An antibody approaching this site on a YCII-related domain-containing protein from Actinomycetes faced a mixed chemical problem. Helices rich in acidic and polar side chains lay beside strands bearing aliphatic and aromatic ones, and covering nonpolar surface there risked taking water away from polar groups.

Target: MKYLLTINMHQGLWDGLSEEEHNSVYAAHERFLAATTESGEFICTKAFDSPAASHTVRIREDATEVATGLASDSETFLCGYYLVECASIDRAIELAALVPEARHTAVEVRPIIHEQGKE

Starting antibody Fv: VH: EVQLLESGGGLVQPGGSLRLSCAASGFTRDLLGAAWVRQAPGKGLEWVSRIYTDADLSHYADSVKGRFTISRDNSKNTLYLQMNSLRAEDTAVYYCAGLDRKLQKIFAFAPMDFFSHWGQGTLVTVSS VL: DIQMTQSPSSLSASVGDRVTITCRASQSIYSLLAWYQQKPGKAPKLLIYKASTLHTGVPSRFSGSGSGTEFSLTISGLQPDDFATYYCQQANQVPPTFGQGTKVEIK

The two are predicted to dock like this:
């Protein structure tokens, strides 16, 4: 079964972390990657650029509207994800708990029910 | 500013062992980690190994896995490369390189290997 | 592993010239590219990281551009201190890998 582990961040929170706390986040991600690669559960990861580099596109009255930023005004935002394949949702939750943003913000476990593409 | 100084190079026979040291001085808290990068005579640059300051995590090039071990002694601000089972193709200048945490200003799941600080290198020659 | 290919392998230029060195990645590395300068008998020196960001203390005549798989380093108004070998390096994946180098020689 495949699960998307969504990683959420708050810009003020990230900027407020000490250098030691930033290093701990990097190290935890690298440990997660190493462990899940060894177990064969890791599929891929993506890290997104900042919200300010994003664009939101809407069609209203047959006109294309493009705004800088994300569609939501939420203070937390999706900053990246892991895609994993593991035996159960219980295992996916165990993996999510190893992702450091579970301590600072949150990690969502999203079960995959349909997939198409080159992956 | 961080300064890096390698030592321990020399002439060694094939199958021999050698340990390189890299002494770090200055604002060493600016470093996220350190690496070894080598350059064979007249050739380009080849990354060898990396270690981080606060994790028991190291990576190796396939060409050296099982033969080389990177380590550090935080009390001495010193990085080591233990090289065993040396081969002629390991002949190179070995550079110690530092990863400045200030170059890591984005949301990332792993640090970016931008080598901001370099020592002057130490020559290892593997020959009978 | 991501292969990095530089072009040309060498070039000859005069002081004051504008030179451009290109670097191609075997797969997308986004903007995670660095450029290094190396003079004979010396350690490499970081010039540019994140494809286009000048490292501290690097003269503004150096500039980098590109994203994805195609990148370039440009030296505008070549100086005597710039005759060296230049390397690109990807930082997207372990192992970080270098291009084979481009030697810039005095004409």
């Amino acid at each position: 079964m495949k699960y998307l582990l969504t990683i959420n961040m708050h810009q003020g929170l990230w900027d407020g972390l000490s250098e030691e706390e930033h290093n701990s986040v990097y190290a935890a991600h690298e440990r997660f990657l190493a462990a899940t690669t060894e177990s064969g559960e890791f599929i891929c990861t993506k890290a997104f650029d900042s919200p300010a580099a994003s664009h939101t596109v809407r069609i209203r009255e047959d006109a294309t509207e493009v705004a800088t930023g994300l569609a939501s005004d939420s203070e937390t935002f999706l900053c990246g994800y892991y895609l994993v394949e593991c035996a159960s949702i219980d295992r996916a939750i165990e993996l999510a708990a190893l992702v450091p943003e579970a301590r600072h913000t949150a990690v969502e476990v999203r079960p995959i029910i349909h997939e198409q593409g080159k992956e | 500013e961080v300064q890096l100084l390698e030592s321990g190079g020399g002439l060694v026979q094939p199958g021999g062992s050698l340990r390189l040291s890299c002494a770090a001085s200055g604002f060493t808290r600016d470093l996220l980690g350190a690496a070894w990068v080598r350059q064979a005579p007249g050739k380009g640059l080849e990354w060898v190994s990396r270690i981080y300051t606060d994790a028991d995590l190291s990576h190796y090039a396939d060409s050296v896995k099982g033969r080389f071990t990177i380590s550090r002694d935080n009390s001495k601000n010193t990085l080591y490369l233990q090289m065993n089972s040396l081969r002629a193709e390991d002949t190179a200048v070995y550079y110690c390189a530092g990863l400045d945490r200030k170059l890591q200003k984005i949301f990332a799941f792993a640090p970016m290997d931008f080598f901001s600080h370099w020592g002057q290198g130490t020559l290892v020659t593997v020959s009978s | 592993d991501i292969q990095m290919t530089q072009s040309p392998s060498s070039l000859s230029a005069s002081v004051g010239d504008r030179v451009t060195i290109t670097c191609r990645a075997s797969q997308s590395i986004y903007s995670l590219l660095a450029w290094y300068q190396q003079k004979p008998g010396k350690a490499p020196k970081l010039l540019i990281y994140k494809a286009s960001t000048l490292h501290t203390g690097v003269p503004s005549r150096f500039s980098g551009s590109g994203s994805g798989t195609e990148f370039s380093l440009t030296i505008s108004g070549l100086q005597p201190d710039d005759f060296a070998t230049y390397y690109c390096q990807q930082a997207n994946q372990v192992p970080p890998t270098f291009g084979q180098g481009t030697k810039v020689e005095i004409k």

All structures and binding effects here were computed estimates, not measurements. Numbering runs sequentially along each chain. Antibody residues carry their chain name, VH or VL, and unprefixed residues belong to the target.

## Trial 1: VH 109

Upon VH F109P, the complex was predicted to form about as readily, so the starting antibody remained the working design. In CDR-H3, phenylalanine had rested against I7, H29, T45, K46, A47 and G80. Proline kept only T45 and A47, and the contacts did not explain why this cost so little.

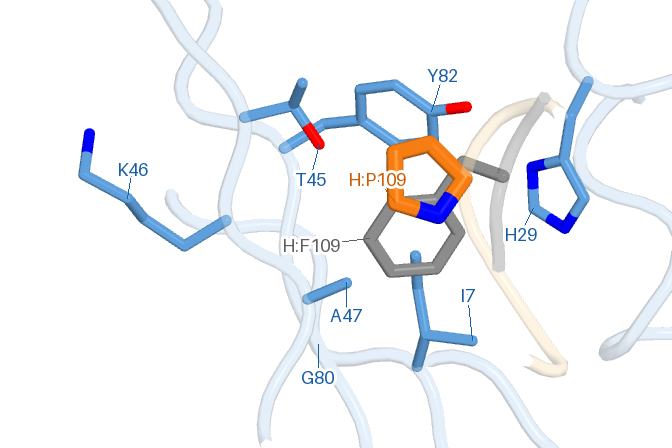
VH F109P near I7, T45 and A47, with the old side chain gray, the new orange and target residues blue. In every panel, a dashed line is a polar contact in that particular model; the text follows the consensus of the predictions, so the two can differ.

## Trial 2: VH 108

For this binder, VH A108P helped predicted binding and was carried forward. Alanine had grazed Y26, whereas proline lay against W14. Proline also restricts the backbone, which may have steadied CDR-H3.

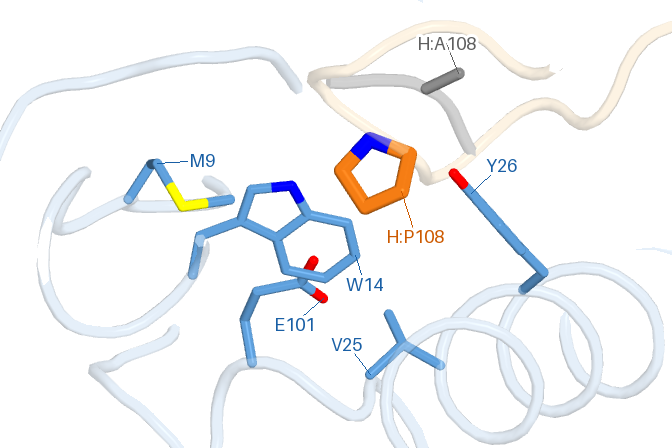
VH A108P beside W14 and Y26.

## Trial 3: VH 54

With VH D54T, modelled affinity stayed near that of the working design, which was retained. Threonine turned a glancing CDR-H2 contact with N23 into packing, apparently too little to matter.

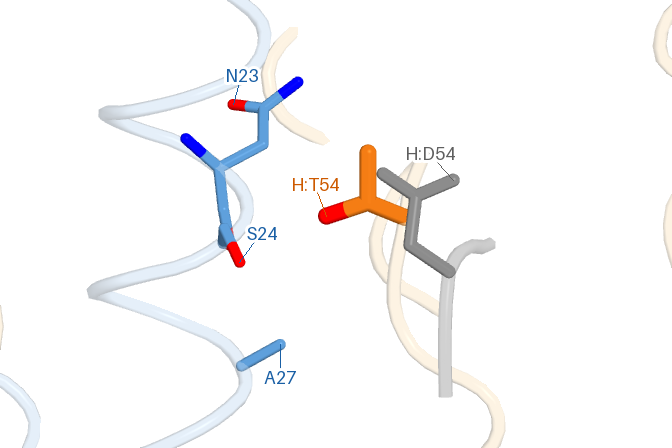
VH D54T beside N23, S24 and A27.

## Trial 4: VH 59

Prediction placed VH H59M level with the working design, and it was not kept. Histidine had packed against and hydrogen-bonded to E30, which methionine hardly reached, suggesting that this bond was dispensable.

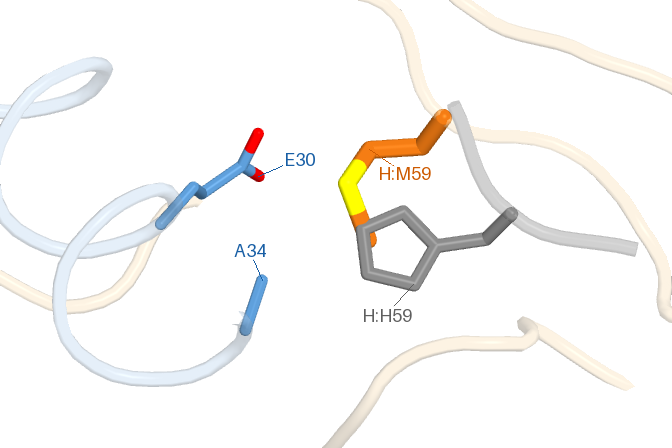
VH H59M beside E30 and A34.

## Trial 5: VH 50, 59, 104 and 107

Carrying VH R50Y/H59Y/Q104I/F107N, the antibody was predicted to bind more loosely and was set aside. The replacements removed side chains that had supplied a salt bridge and a hydrogen bond to E30, a faint Y26 contact and packing against M9. The variant could not be placed reliably, so its contacts were unknown.

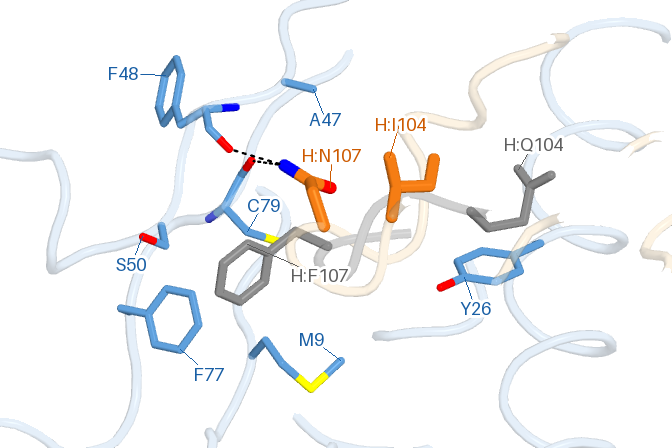
VH Q104I/F107N with M9, Y26 and F77.

## Trial 6: VH 59

Once VH H59Y alone was in the sequence, expected affinity was essentially unchanged, and the working design stood. Tyrosine preserved histidine's E30 contacts, added a hydrogen bond to that residue's backbone and reached A34. Extra contacts thus did not guarantee a gain.

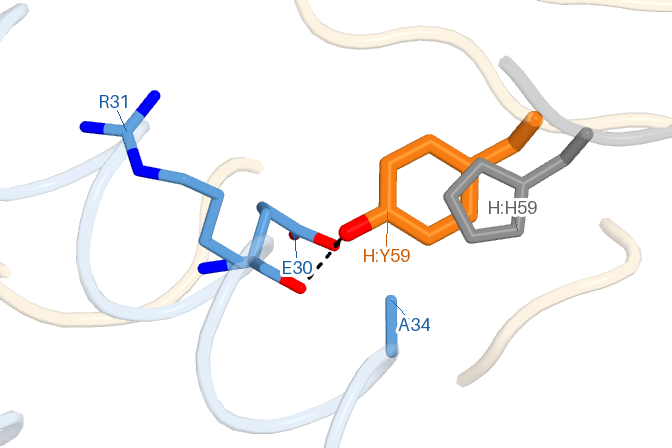
VH H59Y beside E30, R31 and A34.

## Trial 7: VH 57, 106, 109 and 110

Upon VH L57S/I106V/F109L/A110F, the modelled complex formed more readily, and this became the working design. VH A110 had lacked a steady partner, but phenylalanine met H29, E30, L33 and Y82, spanning helix and strand. The smaller VH L109 kept I7, H29 and A47 and added Y82.

VH S57 exchanged leucine's packing against E30 and R31 for an A27 contact and a hydrogen bond to E30, while VH 106 remained peripheral. The new aromatic packing was a plausible contributor, though no replacement was isolated.

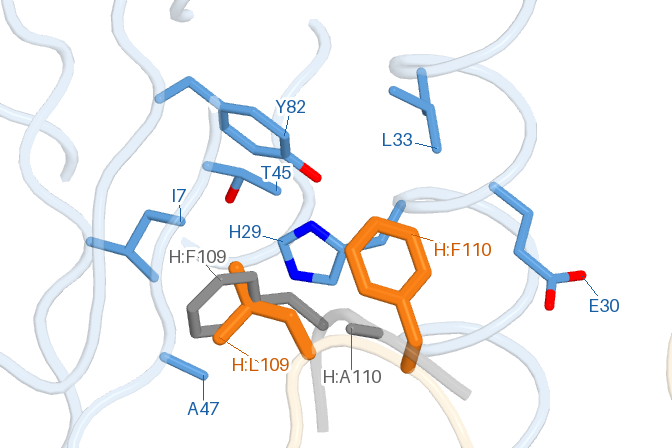
VH F109L/A110F among I7, H29, L33 and Y82.

## Trial 8: VH 55, 59, 109 and 110

For this binder, VH A55G/H59F/L109I/F110W was predicted to be roughly neutral and was not adopted. Glycine gave up N23, isoleucine lost Y82, and tryptophan retained only L33. VH F59 lost the hydrogen bond to E30 but spread onto L33 and A34, perhaps compensating.

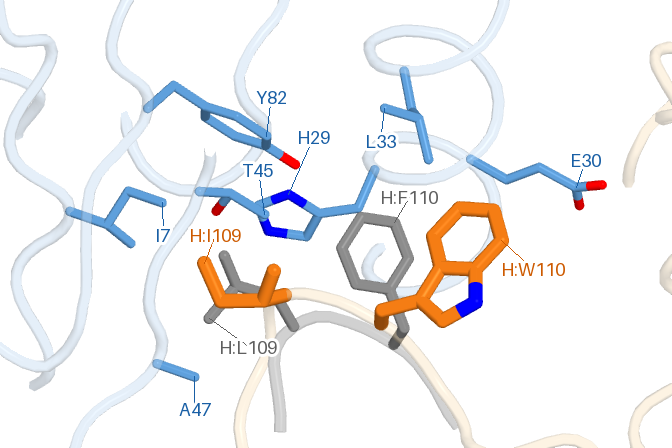
VH L109I/F110W among I7, H29 and L33.

## Trial 9: VH 56, 57, 110 and 111

With VH D56V/S57I/F110W/P111I, computed affinity diminished, and the set was dropped. VH V56 had no steady partner, VH I57 lacked serine's bond to E30, and VH W110 traded all of phenylalanine's partners for T45. VH I111 still met Y26, but VH Y52 lost Y26 and A27, suggesting a disturbed fit along the helix.

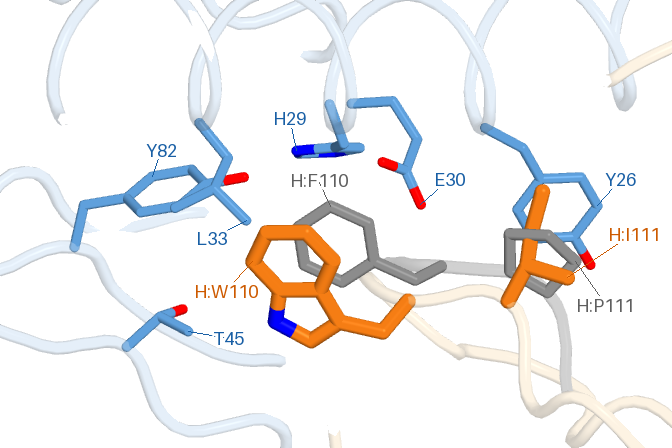
VH F110W/P111I near Y26, L33 and T45.

## Trial 10: VH 104 and 107

Prediction put VH Q104N/F107P level with the working design, which stayed. VH 104 only brushed Y26 either way. VH F107 had covered M9, Q11, W14, F77 and C79, while proline merely skimmed Q11 and W14, so this broad aromatic contact seemed replaceable.

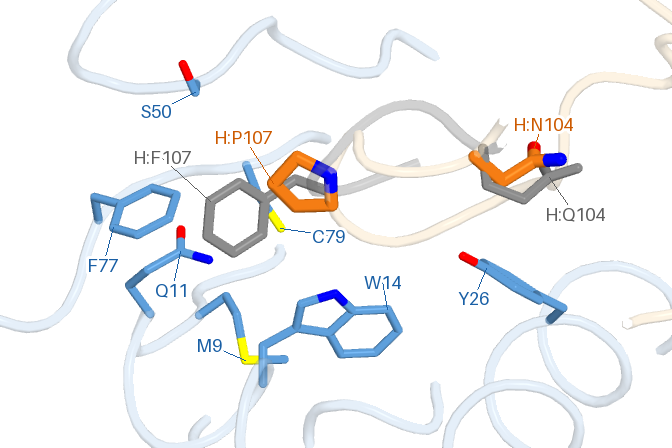
VH Q104N/F107P near Q11, W14 and Y26.

## Trial 11: VH 59, 108, 109 and 110

Given VH H59K/P108M/L109T/F110H, the antibody was predicted to bind far more loosely and was discarded. Lysine and the new histidine found no steady partners, methionine loosened the Y26 contact, and threonine kept only H29. Polar side chains at VH 109 and 110 probably suited this largely nonpolar patch poorly, although the other replacements may have contributed.

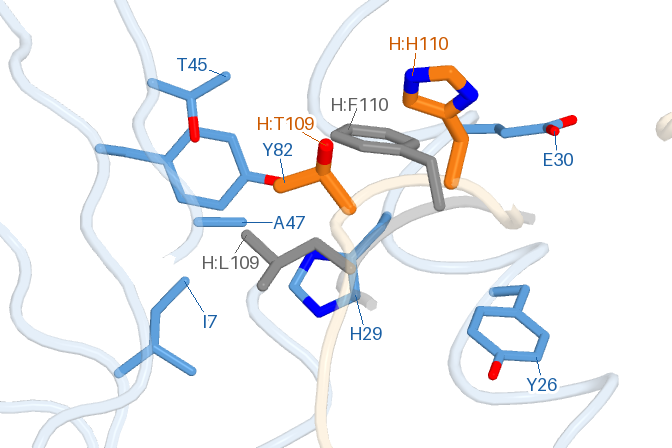
VH L109T/F110H near I7, H29 and Y82.

## Trial 12: VH 29, 57, 101 and 109

Once VH R29K/S57L/R101T/L109N was in place, expected affinity was lower, and the working design stood. Both arginine salt bridges to E19 disappeared, as did serine's bond to E30, and acidic VH D30 came close to E19. Asparagine kept most of leucine's packing and hydrogen-bonded to T45 and the K46 backbone, so poorer charge pairing was a plausible cause.

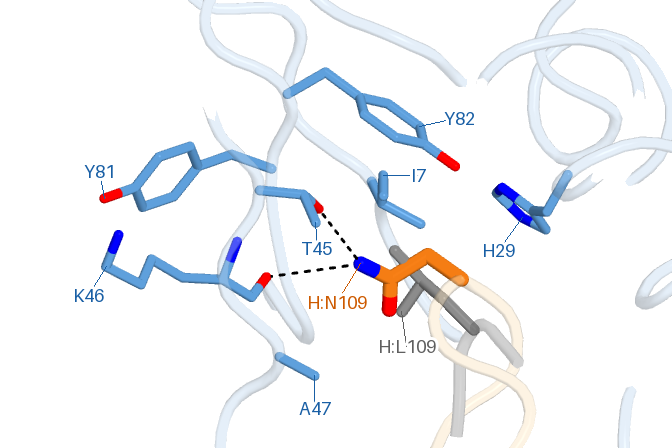
VH L109N beside I7, T45 and K46.

## Trial 13: VH 54 and 109

Upon VH D54T/L109P, the complex was predicted to form about as readily, and neither replacement was kept. Threonine swapped packing against E20 and N23 for a hydrogen bond to the N23 backbone. The antibody shifted, with proline leaving the strands for W14, V25 and Y26 while keeping H29, which may have offset the loss.

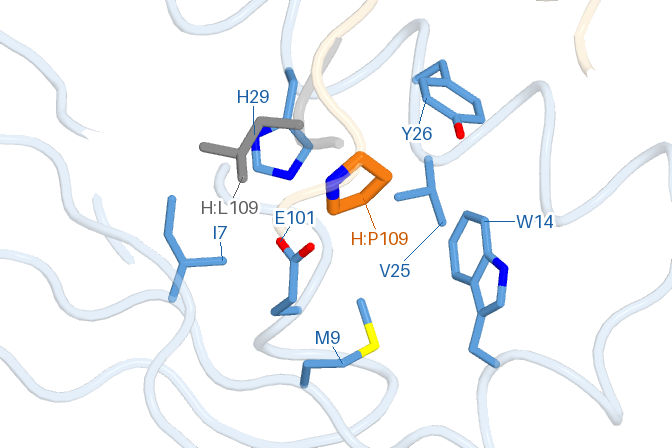
VH L109P near W14, V25, Y26 and H29.

## Trial 14: VH 29 and 57

For this binder, VH R29Y/S57R greatly hindered predicted binding and was rejected. Tyrosine forfeited the salt bridge to E19, which VH D30 again approached. Despite its charge, VH R57 did not pair with E30, instead resting against A34 and abandoning serine's A27 and E30 contacts. Either replacement, or both, could have been responsible.

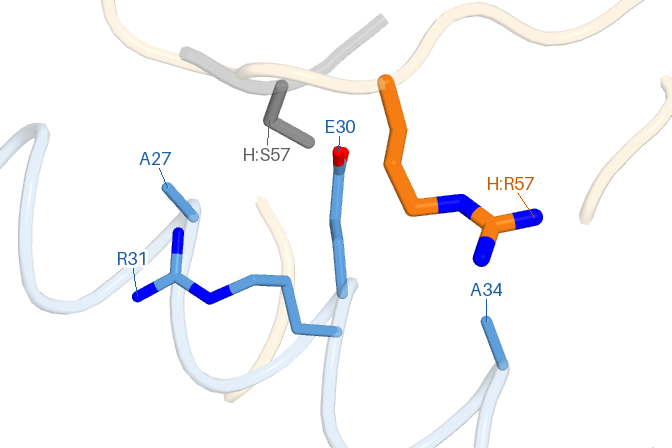
VH S57R near A27, E30 and A34.

## Trial 15: VH 111

With VH P111Y, modelled affinity fell, so proline stayed. Tyrosine kept the Y26 contact and added a hydrogen bond to N23. However, VH L32 and VH Y52 both lost Y26, and the backbone hydrogen bond between VH L32 and N23 vanished. The larger ring probably displaced its neighbours.

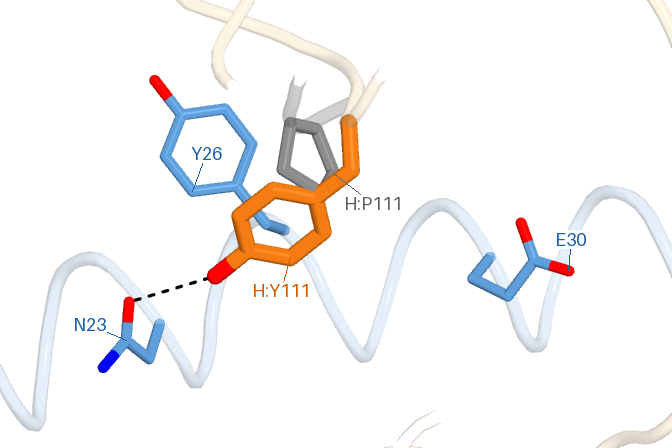
VH P111Y beside N23, Y26 and E30.

## Trial 16: VH 57 and 110

Prediction placed VH S57N/F110P far below the working design, which was retained. Asparagine hydrogen-bonded to the A27 backbone instead of E30, and proline lost all the packing against H29, E30, L33 and Y82. As in trial 11, a large decline accompanied lost contact at VH 110, though neither trial isolated it.

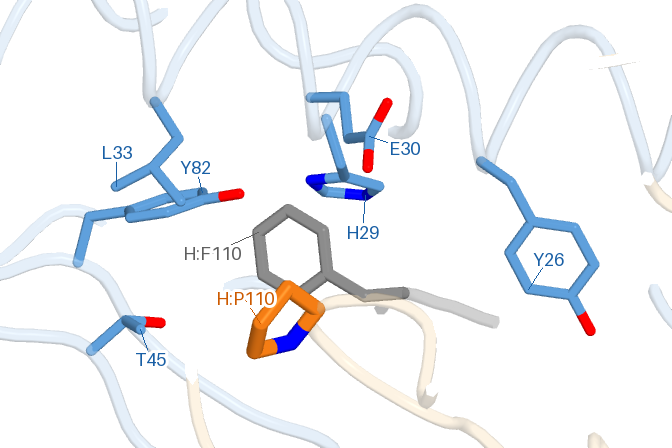
VH F110P with H29, L33 and Y82.

## Trial 17: VH 52 and 55

Carrying VH Y52F/A55V, the antibody was predicted to bind far more tightly and became the working design. Phenylalanine kept tyrosine's packing against N23, Y26, A27 and E30, while valine extended alanine's N23 contact to S24. VH F110 also gained T45.

E30 lost its hydrogen bonds from VH 52 and VH S57 but retained VH R50 and VH H59 as polar partners. Better nonpolar fit may have outweighed those losses, with credit belonging to the pair.

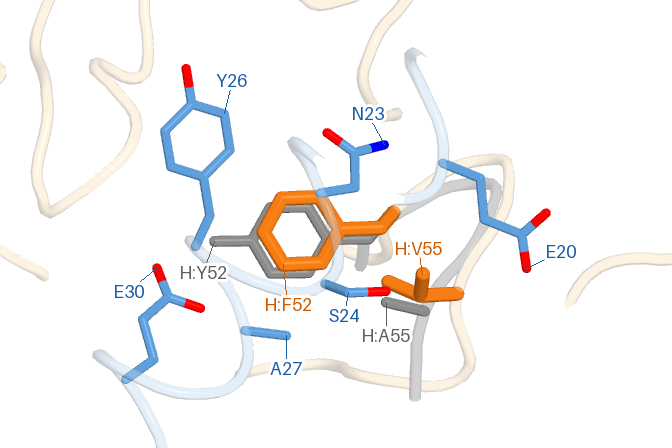
VH Y52F/A55V along N23, S24, Y26 and E30.

## The resulting design

The best design came from trial 17, carried VH Y52F/A55V/L57S/I106V/A108P/F109L/A110F and left VL unchanged. Its interface was confidently modelled, and its predicted binding far exceeded that of the starting antibody.

Final sequence: VH: EVQLLESGGGLVQPGGSLRLSCAASGFTRDLLGAAWVRQAPGKGLEWVSRIFTDVDSSHYADSVKGRFTISRDNSKNTLYLQMNSLRAEDTAVYYCAGLDRKLQKVFPLFPMDFFSHWGQGTLVTVSS VL: DIQMTQSPSSLSASVGDRVTITCRASQSIYSLLAWYQQKPGKAPKLLIYKASTLHTGVPSRFSGSGSGTEFSLTISGLQPDDFATYYCQQANQVPPTFGQGTKVEIK

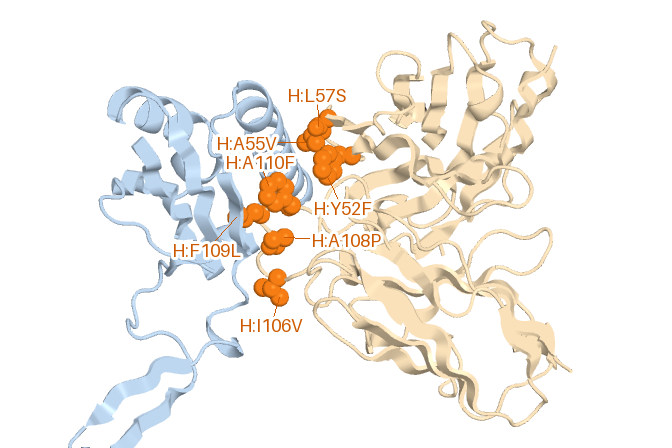
The final complex, with the target pale blue, the antibody pale orange and replaced side chains as orange spheres.

The predictions favored nonpolar packing where helix met strands: phenylalanine at VH 110 against H29, L33 and Y82, beside leucine at the more tolerant VH 109. Prolines at VH 108 and 111 lay against Y26, and VH F52 with VH V55 covered the helix face. Around this core, the favored designs paired arginines with glutamates, VH R50 with E30 and VH R101 (earlier also VH R29) with E19.

VH 54, 59, 104 and 107 tolerated some change. The predictions argued against tyrosine at VH 111 and, less directly because replacements came together, against removing those arginines, enlarging VH S57, or putting histidine or proline at VH 110.